# A minibinder for 5-hydroxyisourate hydrolase, change by change

The binder covers a patch of strands and loops on 5-hydroxyisourate hydrolase from Alphaproteobacteria, where nonpolar side chains lie among charged groups and exposed backbone. It has 68 residues, with an opening loop and two helices.

Target sequence: MAEGRLTTHVLDTARGMPAAGVKIMLYRISGQSHRKIAEVVTNADGRTDAPLLAGAKLTTGSYELVFGAGDYLRASGQAGEGVLFLDEIPIRFGVPDAGAHYHVPLLISPFAYSTYRGS

Starting binder: GDSSSSWDNLSLREQRKILDAMVQNLRINVGLNGRREAMRLFRIALRNARRFIKDPELRREMARLARQ

The predicted pose of the binder on its target:
């Protein structure tokens, strides 16, 4: 079985529940290039249906997740029209060991977000 | 460890992070929308969060916070 994986979850900490319907884009950063390699939407449990990357597709290097939090906040009644304080949330990170599991969850509210590497 | 990849198996550390984030959101909401509305929303969020926050001490803390 392939061991390396990239996964995420999104939790709405203002409501205490999973953030369903959040668009997530994944990019590979190679030198000066910026290549989109995945686009998914969180399911009812705030997860993706499959790992964002698994096995041989996960390679060492730099990546960026971009979460479409603004559309979610509007759809859930937590934000109005116009420029939002939190809209697209980019998280740049590195993968030094392609055989490892990288879990990069996002906790969001209209006013703040946090991320960390899950164990 | 797989606890960080499942809402049902979050580590104590992750459960603490979730609760702390909820409290910080409450504090901001009090300033924006007043204490009564902020607490109403917060109590709902706490009830929902019992799905993720299972630790007995954290649950006692949640109960205390809900009674403010």
């Amino acid at each position: 079985m392939a061991e390396g994986r990239l996964t995420t979850h999104v939790l709405d900490t203002a409501r205490g529940m999973p953030a369903a319907g959040v668009k997530i884009m994944l990019y590979r950063i190679s030198g000066q290039s910026h290549r989109k390699i995945a686009e998914v939407v969180t399911n009812a449990d705030g997860r993706t249906d499959a790992p964002l990357l698994a096995g041989a597709k996960l390679t060492t290097g730099s990546y960026e997740l971009v979460f479409g939090a603004g559309d979610y906040l509007r759809a859930s009644g937590q934000a109005g029209e116009g420029v939002l304080f939190l809209d697209e949330i980019p998280i740049r990170f590195g993968v030094p060991d392609a055989g490892a599991h990288y879990h990069v969850p996002l906790l969001i509210s209209p006013f703040a977000y946090s991320t960390y590497r899950g164990s | 460890g797989d606890s960080s990849s499942s809402w049902d198996n979050l580590s104590l550390r992750e459960q603490r992070k979730i609760l702390d984030a909820m409290v910080q959101n409450l504090r901001i909401n009090v300033g924006l929308n007043g204490r009564r509305e902020a607490m109403r929303l917060f109590r709902i969020a706490l009830r929902n969060a019992r799905r993720f926050i299972k630790d007995p001490e954290l649950r006692r803390e949640m109960a205390r916070l809900a009674r403010q």

All structures and binding effects here are computed and would need confirming by experiment. Each round alters the running best, initially the starting binder. Residues belong to the binder unless marked as the target's.

## Round 1: I18V/R51F

Problem: I18 in helix 1 rests against target L11 and L107, while R51 in helix 2 forms a salt bridge with target D45. How does I18V/R51F compare with the running best?

Solution: Predicted binding is comparable, and neither change is kept. The shorter valine only grazes the target, F51 finds no lasting partner, and W7 loses target L11. The salt bridge appears dispensable.

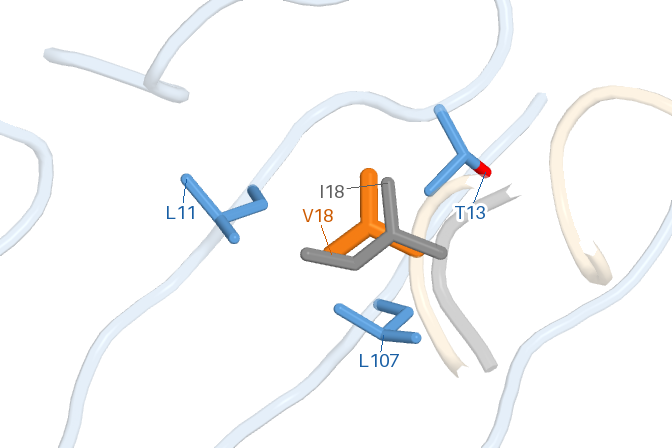
I18V beside target L11, T13 and L107, with the old side chain gray, the new one orange and target residues blue. Each close-up shows one of several predicted models, with close polar atoms joined by dashes; only those that persist from model to model count as bonds in the text.

## Round 2: N48D/F52N

Problem: In helix 2, N48 hydrogen-bonds to the backbone of target R15 and touches target G16, while F52 covers target L11, M17 and P18. Is N48D/F52N favourable?

Solution: No, it is predicted to be very unfavourable. D48 meets target M17 but lacks the hydrogen bond, N52 skims the nonpolar patch, and W7 loses its contacts. Removing both a hydrogen-bond donor and an aromatic ring probably explains the drop.

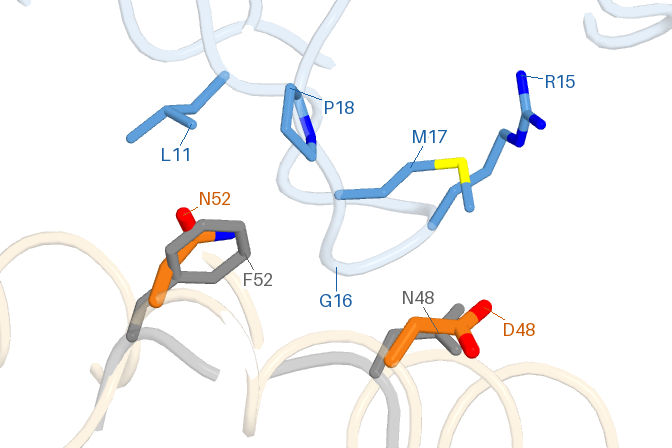
N48D/F52N near target L11, R15, G16, M17 and P18.

## Round 3: S4A/K17E

Problem: Loop residue S4 brushes target H103 and S119, and K17 in helix 1 lies against target Y116. Does S4A/K17E help or hurt?

Solution: Neither, by prediction, so the running best stands. A4 has no stable contact. E17 still meets target Y116, suggesting that this contact depends little on charge.

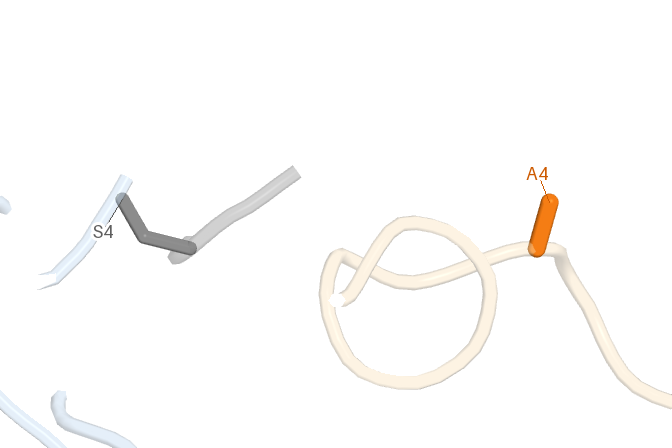
S4A, with the old binder laid onto the new pose and no target residue close enough to draw.

## Round 4: A45G/A49Q

Problem: In helix 2, A45 sits against target R15 and A49 grazes target G16. Would A45G/A49Q strengthen binding?

Solution: No, predicted binding weakens greatly, and the binder cannot be placed reliably. Glycine may loosen the helix, or glutamine may crowd the target's backbone.

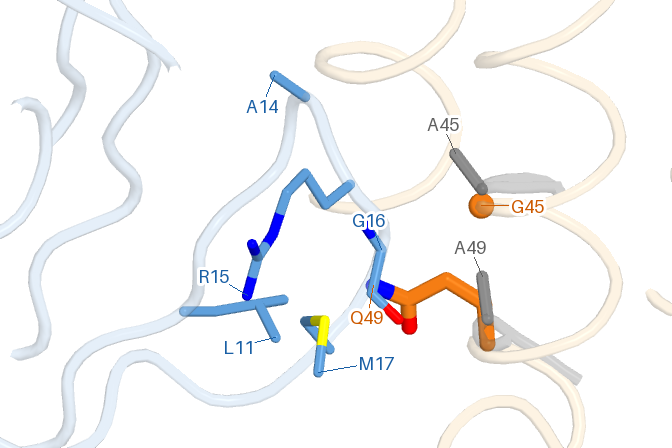
A45G/A49Q near target A14, R15 and G16.

## Round 5: S5Q/N48Y

Problem: Loop residue S5 lightly touches target H9, R47 and H103, and N48 bonds to the backbone of target R15. How does binding compare after S5Q/N48Y?

Solution: It is predicted to be far worse, with no dependable bound structure. Tyrosine may be too large for asparagine's place, though its effect is not isolated.

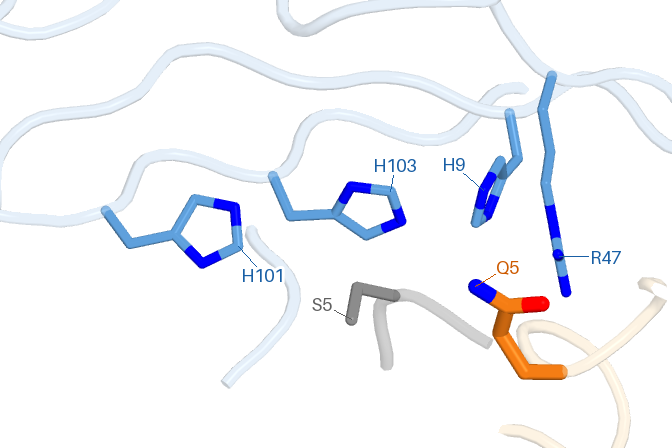
S5Q laid onto the earlier pose, near target H9, R47 and H103.

## Round 6: S4N/S5K/A45Y

Problem: S4 and S5 skim the surface around target H103, while A45 meets target R15. Is S4N/S5K/A45Y favourable?

Solution: No, the prediction is strongly unfavourable and the binder's position uncertain. Tyrosine may overfill alanine's space, or lysine may be repelled by target R47.

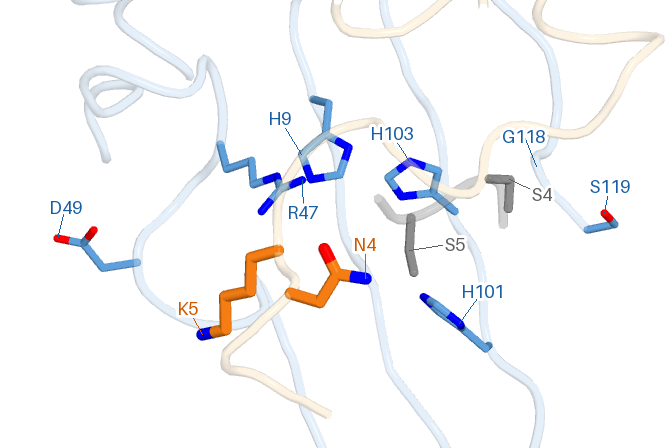
S4N/S5K laid onto the earlier pose, near target H9, R47, H103 and S119.

## Round 7: E14I/M22S/R51N

Problem: In helix 1, E14 contacts target Y116 and M22 contacts target T13. R51 pairs with target D45. Does E14I/M22S/R51N help or hurt?

Solution: It hurts predicted binding badly, leaving no trustworthy arrangement. Lost packing along helix 1 is a plausible cause, since replacing R51 is tolerated in round 1.

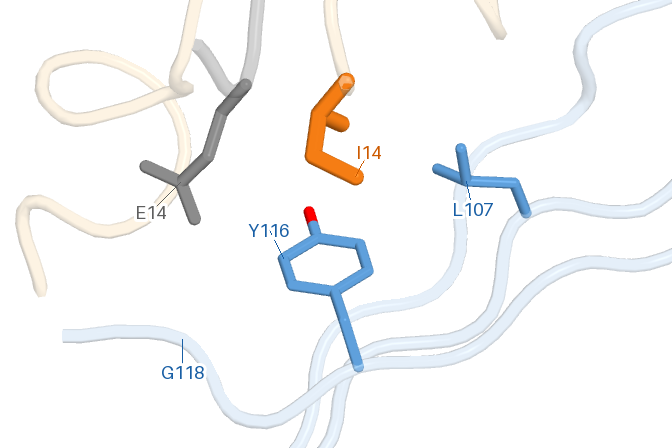
E14I near target L107, Y116 and G118.

## Round 8: S4E/N25Y

Problem: S4 brushes target H103 and S119, while N25 in helix 1 rests against target A14 and F111. Would S4E/N25Y strengthen binding?

Solution: Yes, predicted binding strengthens, and this becomes the running best. Y25 lies against target A14, S109 and P110, whereas E4 has no lasting contact. The broad ring may supply the gain, but the two changes are not tested separately.

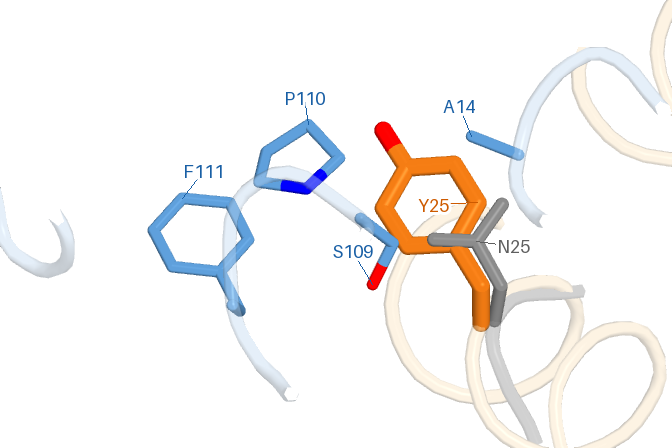
N25Y beside target A14, S109, P110 and F111.

## Round 9: M22H/F52L

Problem: M22 touches target T13, and F52 covers target L11, M17 and P18. How does M22H/F52L compare with the running best?

Solution: Computed binding is far worse, and no convincing complex emerges. Leucine may cover the patch too thinly, or polar histidine may fit poorly where flexible methionine sits.

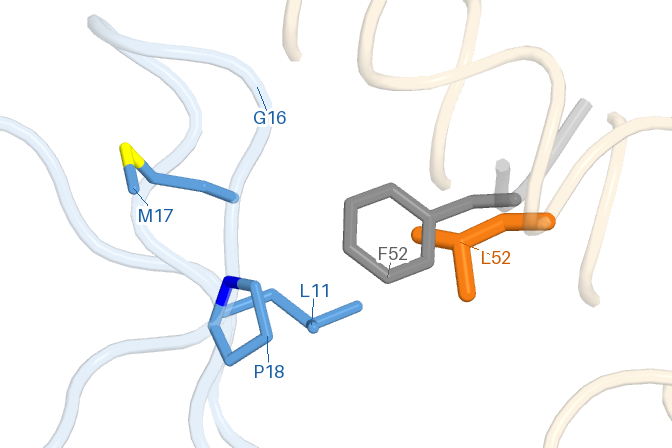
F52L near target L11, G16, M17 and P18.

## Round 10: W7L/R13L/N48W

Problem: Loop residue W7 contacts target H9, L11 and R47 and hydrogen-bonds to target D45. R13 in helix 1 and N48 bond to the target's backbone at R117 and R15, respectively. Is W7L/R13L/N48W favourable?

Solution: No, it is computed to be highly unfavourable, without a reliable placement. All three hydrogen bonds are at risk, and tryptophan may be too bulky at position 48.

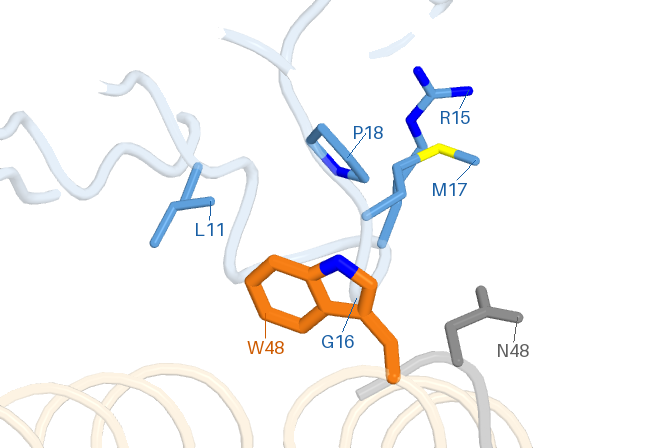
N48W near target R15, G16 and M17.

## Round 11: A45D/R51V/F52L

Problem: Along helix 2, A45 meets target R15, R51 pairs with target D45, and F52 covers the patch around target M17. Does A45D/R51V/F52L help or hurt?

Solution: It hurts greatly in the prediction, and the contacts are uncertain. Sharing F52L with round 9 points toward the lost ring, although a charge at binder position 45 could also be costly.

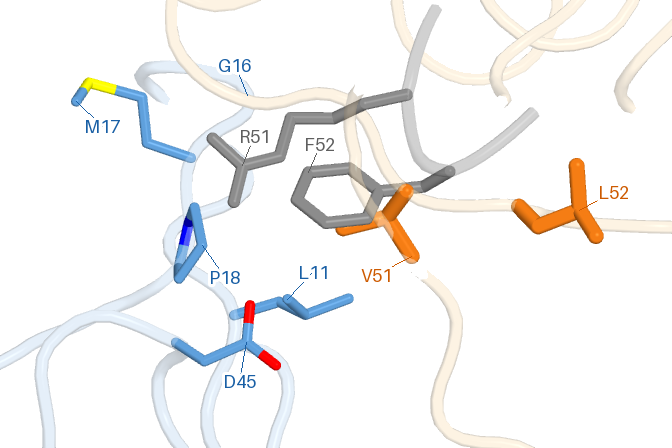
R51V/F52L laid onto the earlier pose, near target L11, M17, P18 and D45.

## Round 12: R13F/R51M

Problem: R13 bonds to the backbone of target R117, and R51 bridges to target D45. Would R13F/R51M strengthen binding?

Solution: Yes, binding is expected to strengthen, and both changes carry forward. F13 settles against target Y116 and M51 against target P18. Target G16 gains contact with F52 and a backbone-to-backbone hydrogen bond with A49. Nonpolar packing may be worth more here than polar links that compete with water.

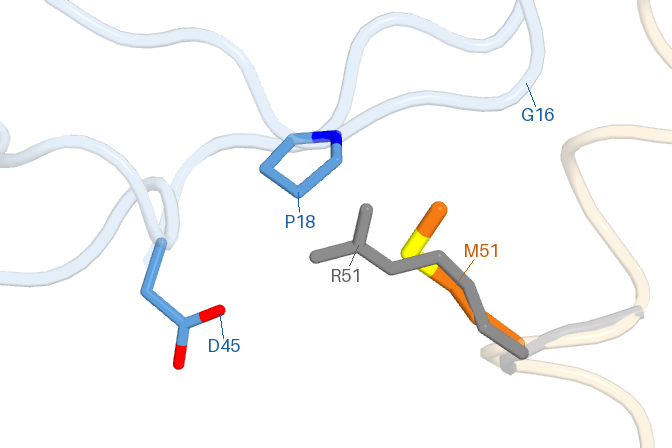
R51M beside target G16, P18 and D45.

## Round 13: E4S/Y25N/L41R

Problem: Y25 contacts target A14, S109 and P110, while E4 in the loop and L41 in helix 2 have no stable target partners. How does binding compare after E4S/Y25N/L41R?

Solution: It is predicted to be better, and all three changes are kept. N25 touches target A14 and S109, while S4 and R41 make no lasting contact. The contacts do not explain the gain, but tyrosine at 25 appears unnecessary in this setting.

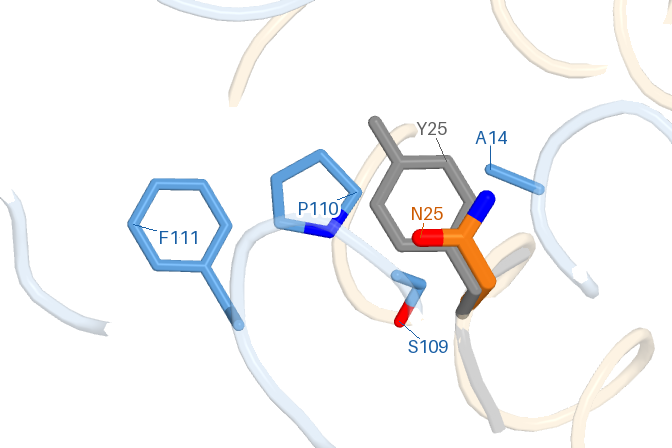
Y25N beside target A14, S109, P110 and F111.

## Round 14: W7F/N25D/M51R

Problem: W7 lies against target H9, L11 and R47, N25 against target A14 and S109, and M51 against target P18. Is W7F/N25D/M51R favourable?

Solution: No, it is predicted to be unfavourable. D25 hydrogen-bonds to target S109, but F7 disengages and R51 only grazes target P18 and D45. S6 and E14 lose their bonds to target D45 and S119. The smaller ring may anchor the loop less well.

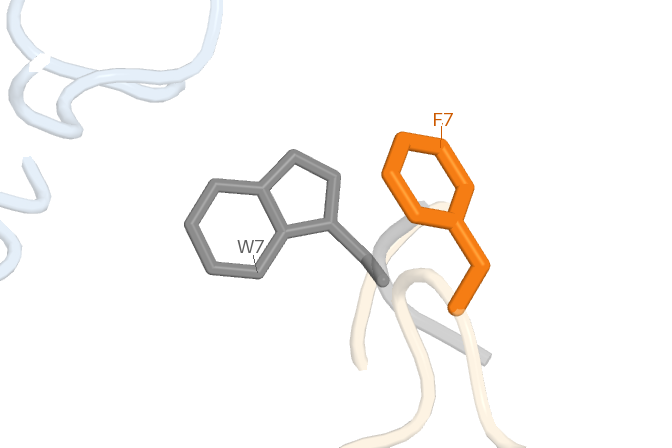
W7F, with the old binder laid onto the new pose and no target residue near enough to show.

## Round 15: N33I/R35Y/M51R

Problem: N33 in helix 1 and R35 in helix 2 lack lasting target contacts, while M51 meets target P18. Does N33I/R35Y/M51R help or hurt?

Solution: Neither, as modelled, so nothing carries forward. I33 and Y35 remain unengaged. R51 touches target P18 and bridges to target D45, which also bonds to W7. Losing A49's backbone hydrogen bond may offset these gains.

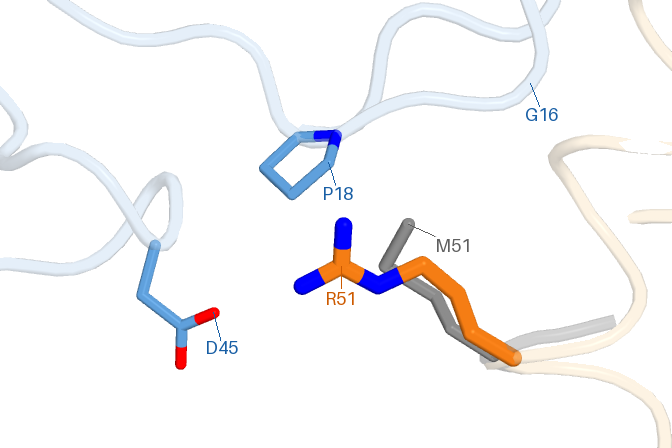
M51R beside target G16, P18 and D45.

## Round 16: S11N/A21L/I28L

Problem: Loop residue S11 brushes target S119. In helix 1, A21 meets target T13 and I28 meets target F111. Would S11N/A21L/I28L strengthen binding?

Solution: No, predicted binding weakens sharply. All three keep their partners, L21 adds target L107, and K17 bonds to target S114, while S6 loses its bond to target D45. These contacts do not explain so large a drop.

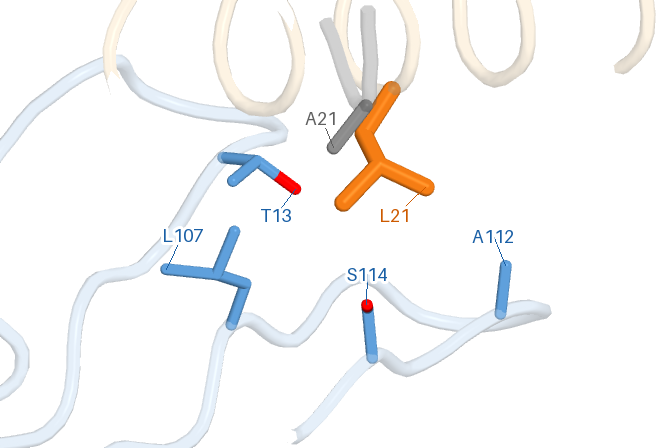
A21L near target T13, L107, A112 and S114.

## Round 17: L10N/F13D/I18W

Problem: Loop residue L10 grazes target H9, F13 rests on target Y116, and I18 contacts target L11 and L107. How does L10N/F13D/I18W compare with the running best?

Solution: Predicted binding is comparable, and the running best stays. W18 spreads across target L11, T13, G16 and M17 and bonds to the backbone of target D12, while E14 gains target H9, L11 and H103. However, N10 and D13 only skim the target and S6 loses its hydrogen bonds, so gains and losses may cancel.

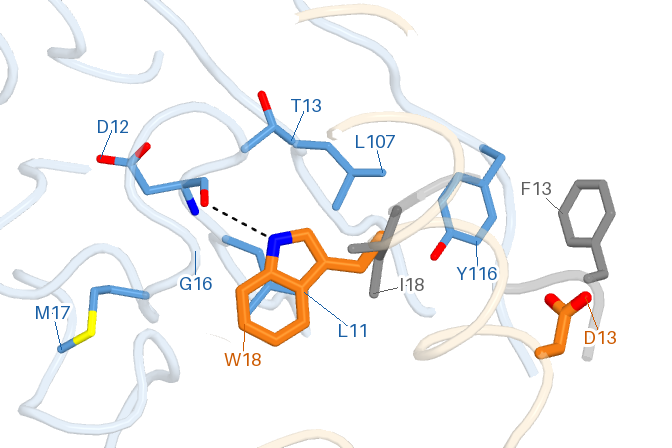
F13D/I18W near target L11, D12, T13, M17 and Y116.

## Round 18: S6E/A45T

Problem: Loop residue S6 hydrogen-bonds to target D45 and R47, and A45 touches target R15. Is S6E/A45T favourable?

Solution: No, the prediction is unfavourable. E6 touches target R47 but brings negative charge close to target D45. T45 keeps target R15 and bonds to the backbone of target A14, while A49 loses its bond to target G16. Repulsion and a nudged helix could both contribute.

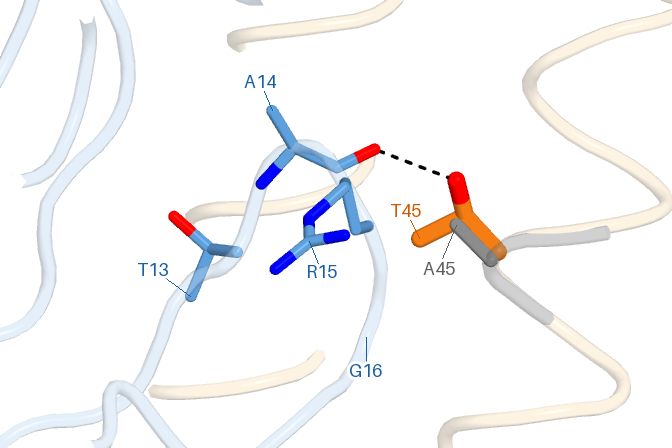
A45T beside target T13, A14, R15 and G16.

## What this target wants

The overall best design comes from round 13. It differs from the start by R13F/L41R/R51M and is predicted to bind far better, with a confidently modelled interface.

Final binder: GDSSSSWDNLSLFEQRKILDAMVQNLRINVGLNGRREAMRRFRIALRNARMFIKDPELRREMARLARQ

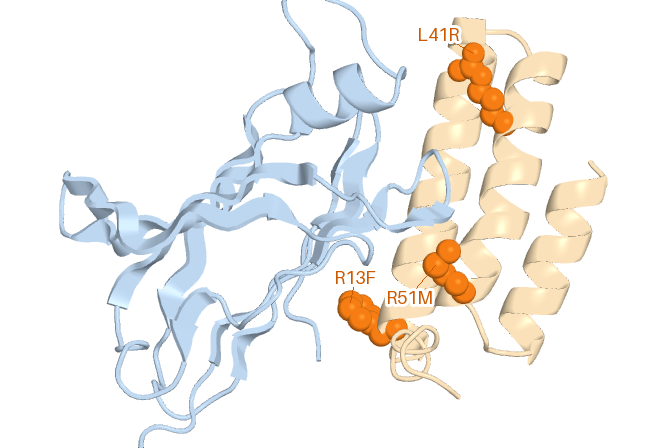
The final complex, with the target pale blue, the binder pale orange and the R13F/L41R/R51M side chains as orange spheres.

The predictions favour a helix 2 that fits closely against target R15 to P18, with small alanines at 45 and 49, a hydrogen-bonding asparagine at 48 and phenylalanine at 52. Position 51 is more permissive, with methionine favoured alongside phenylalanine at 13, which meets target Y116.

On helix 1, they favour nonpolar packing: I18 on target L11 and L107, A21 and M22 on target T13, and I28 and L32 on target F111. In the loop, they favour tryptophan at 7 and a small hydrogen-bonding serine at 6.

They disfavour bulk at 21, 45, 48 or 49, shrinking the side chains at 7 or 52, polar replacements at 22, and negative charge beside target D45. Because every round combines changes, these preferences for single positions remain inferences.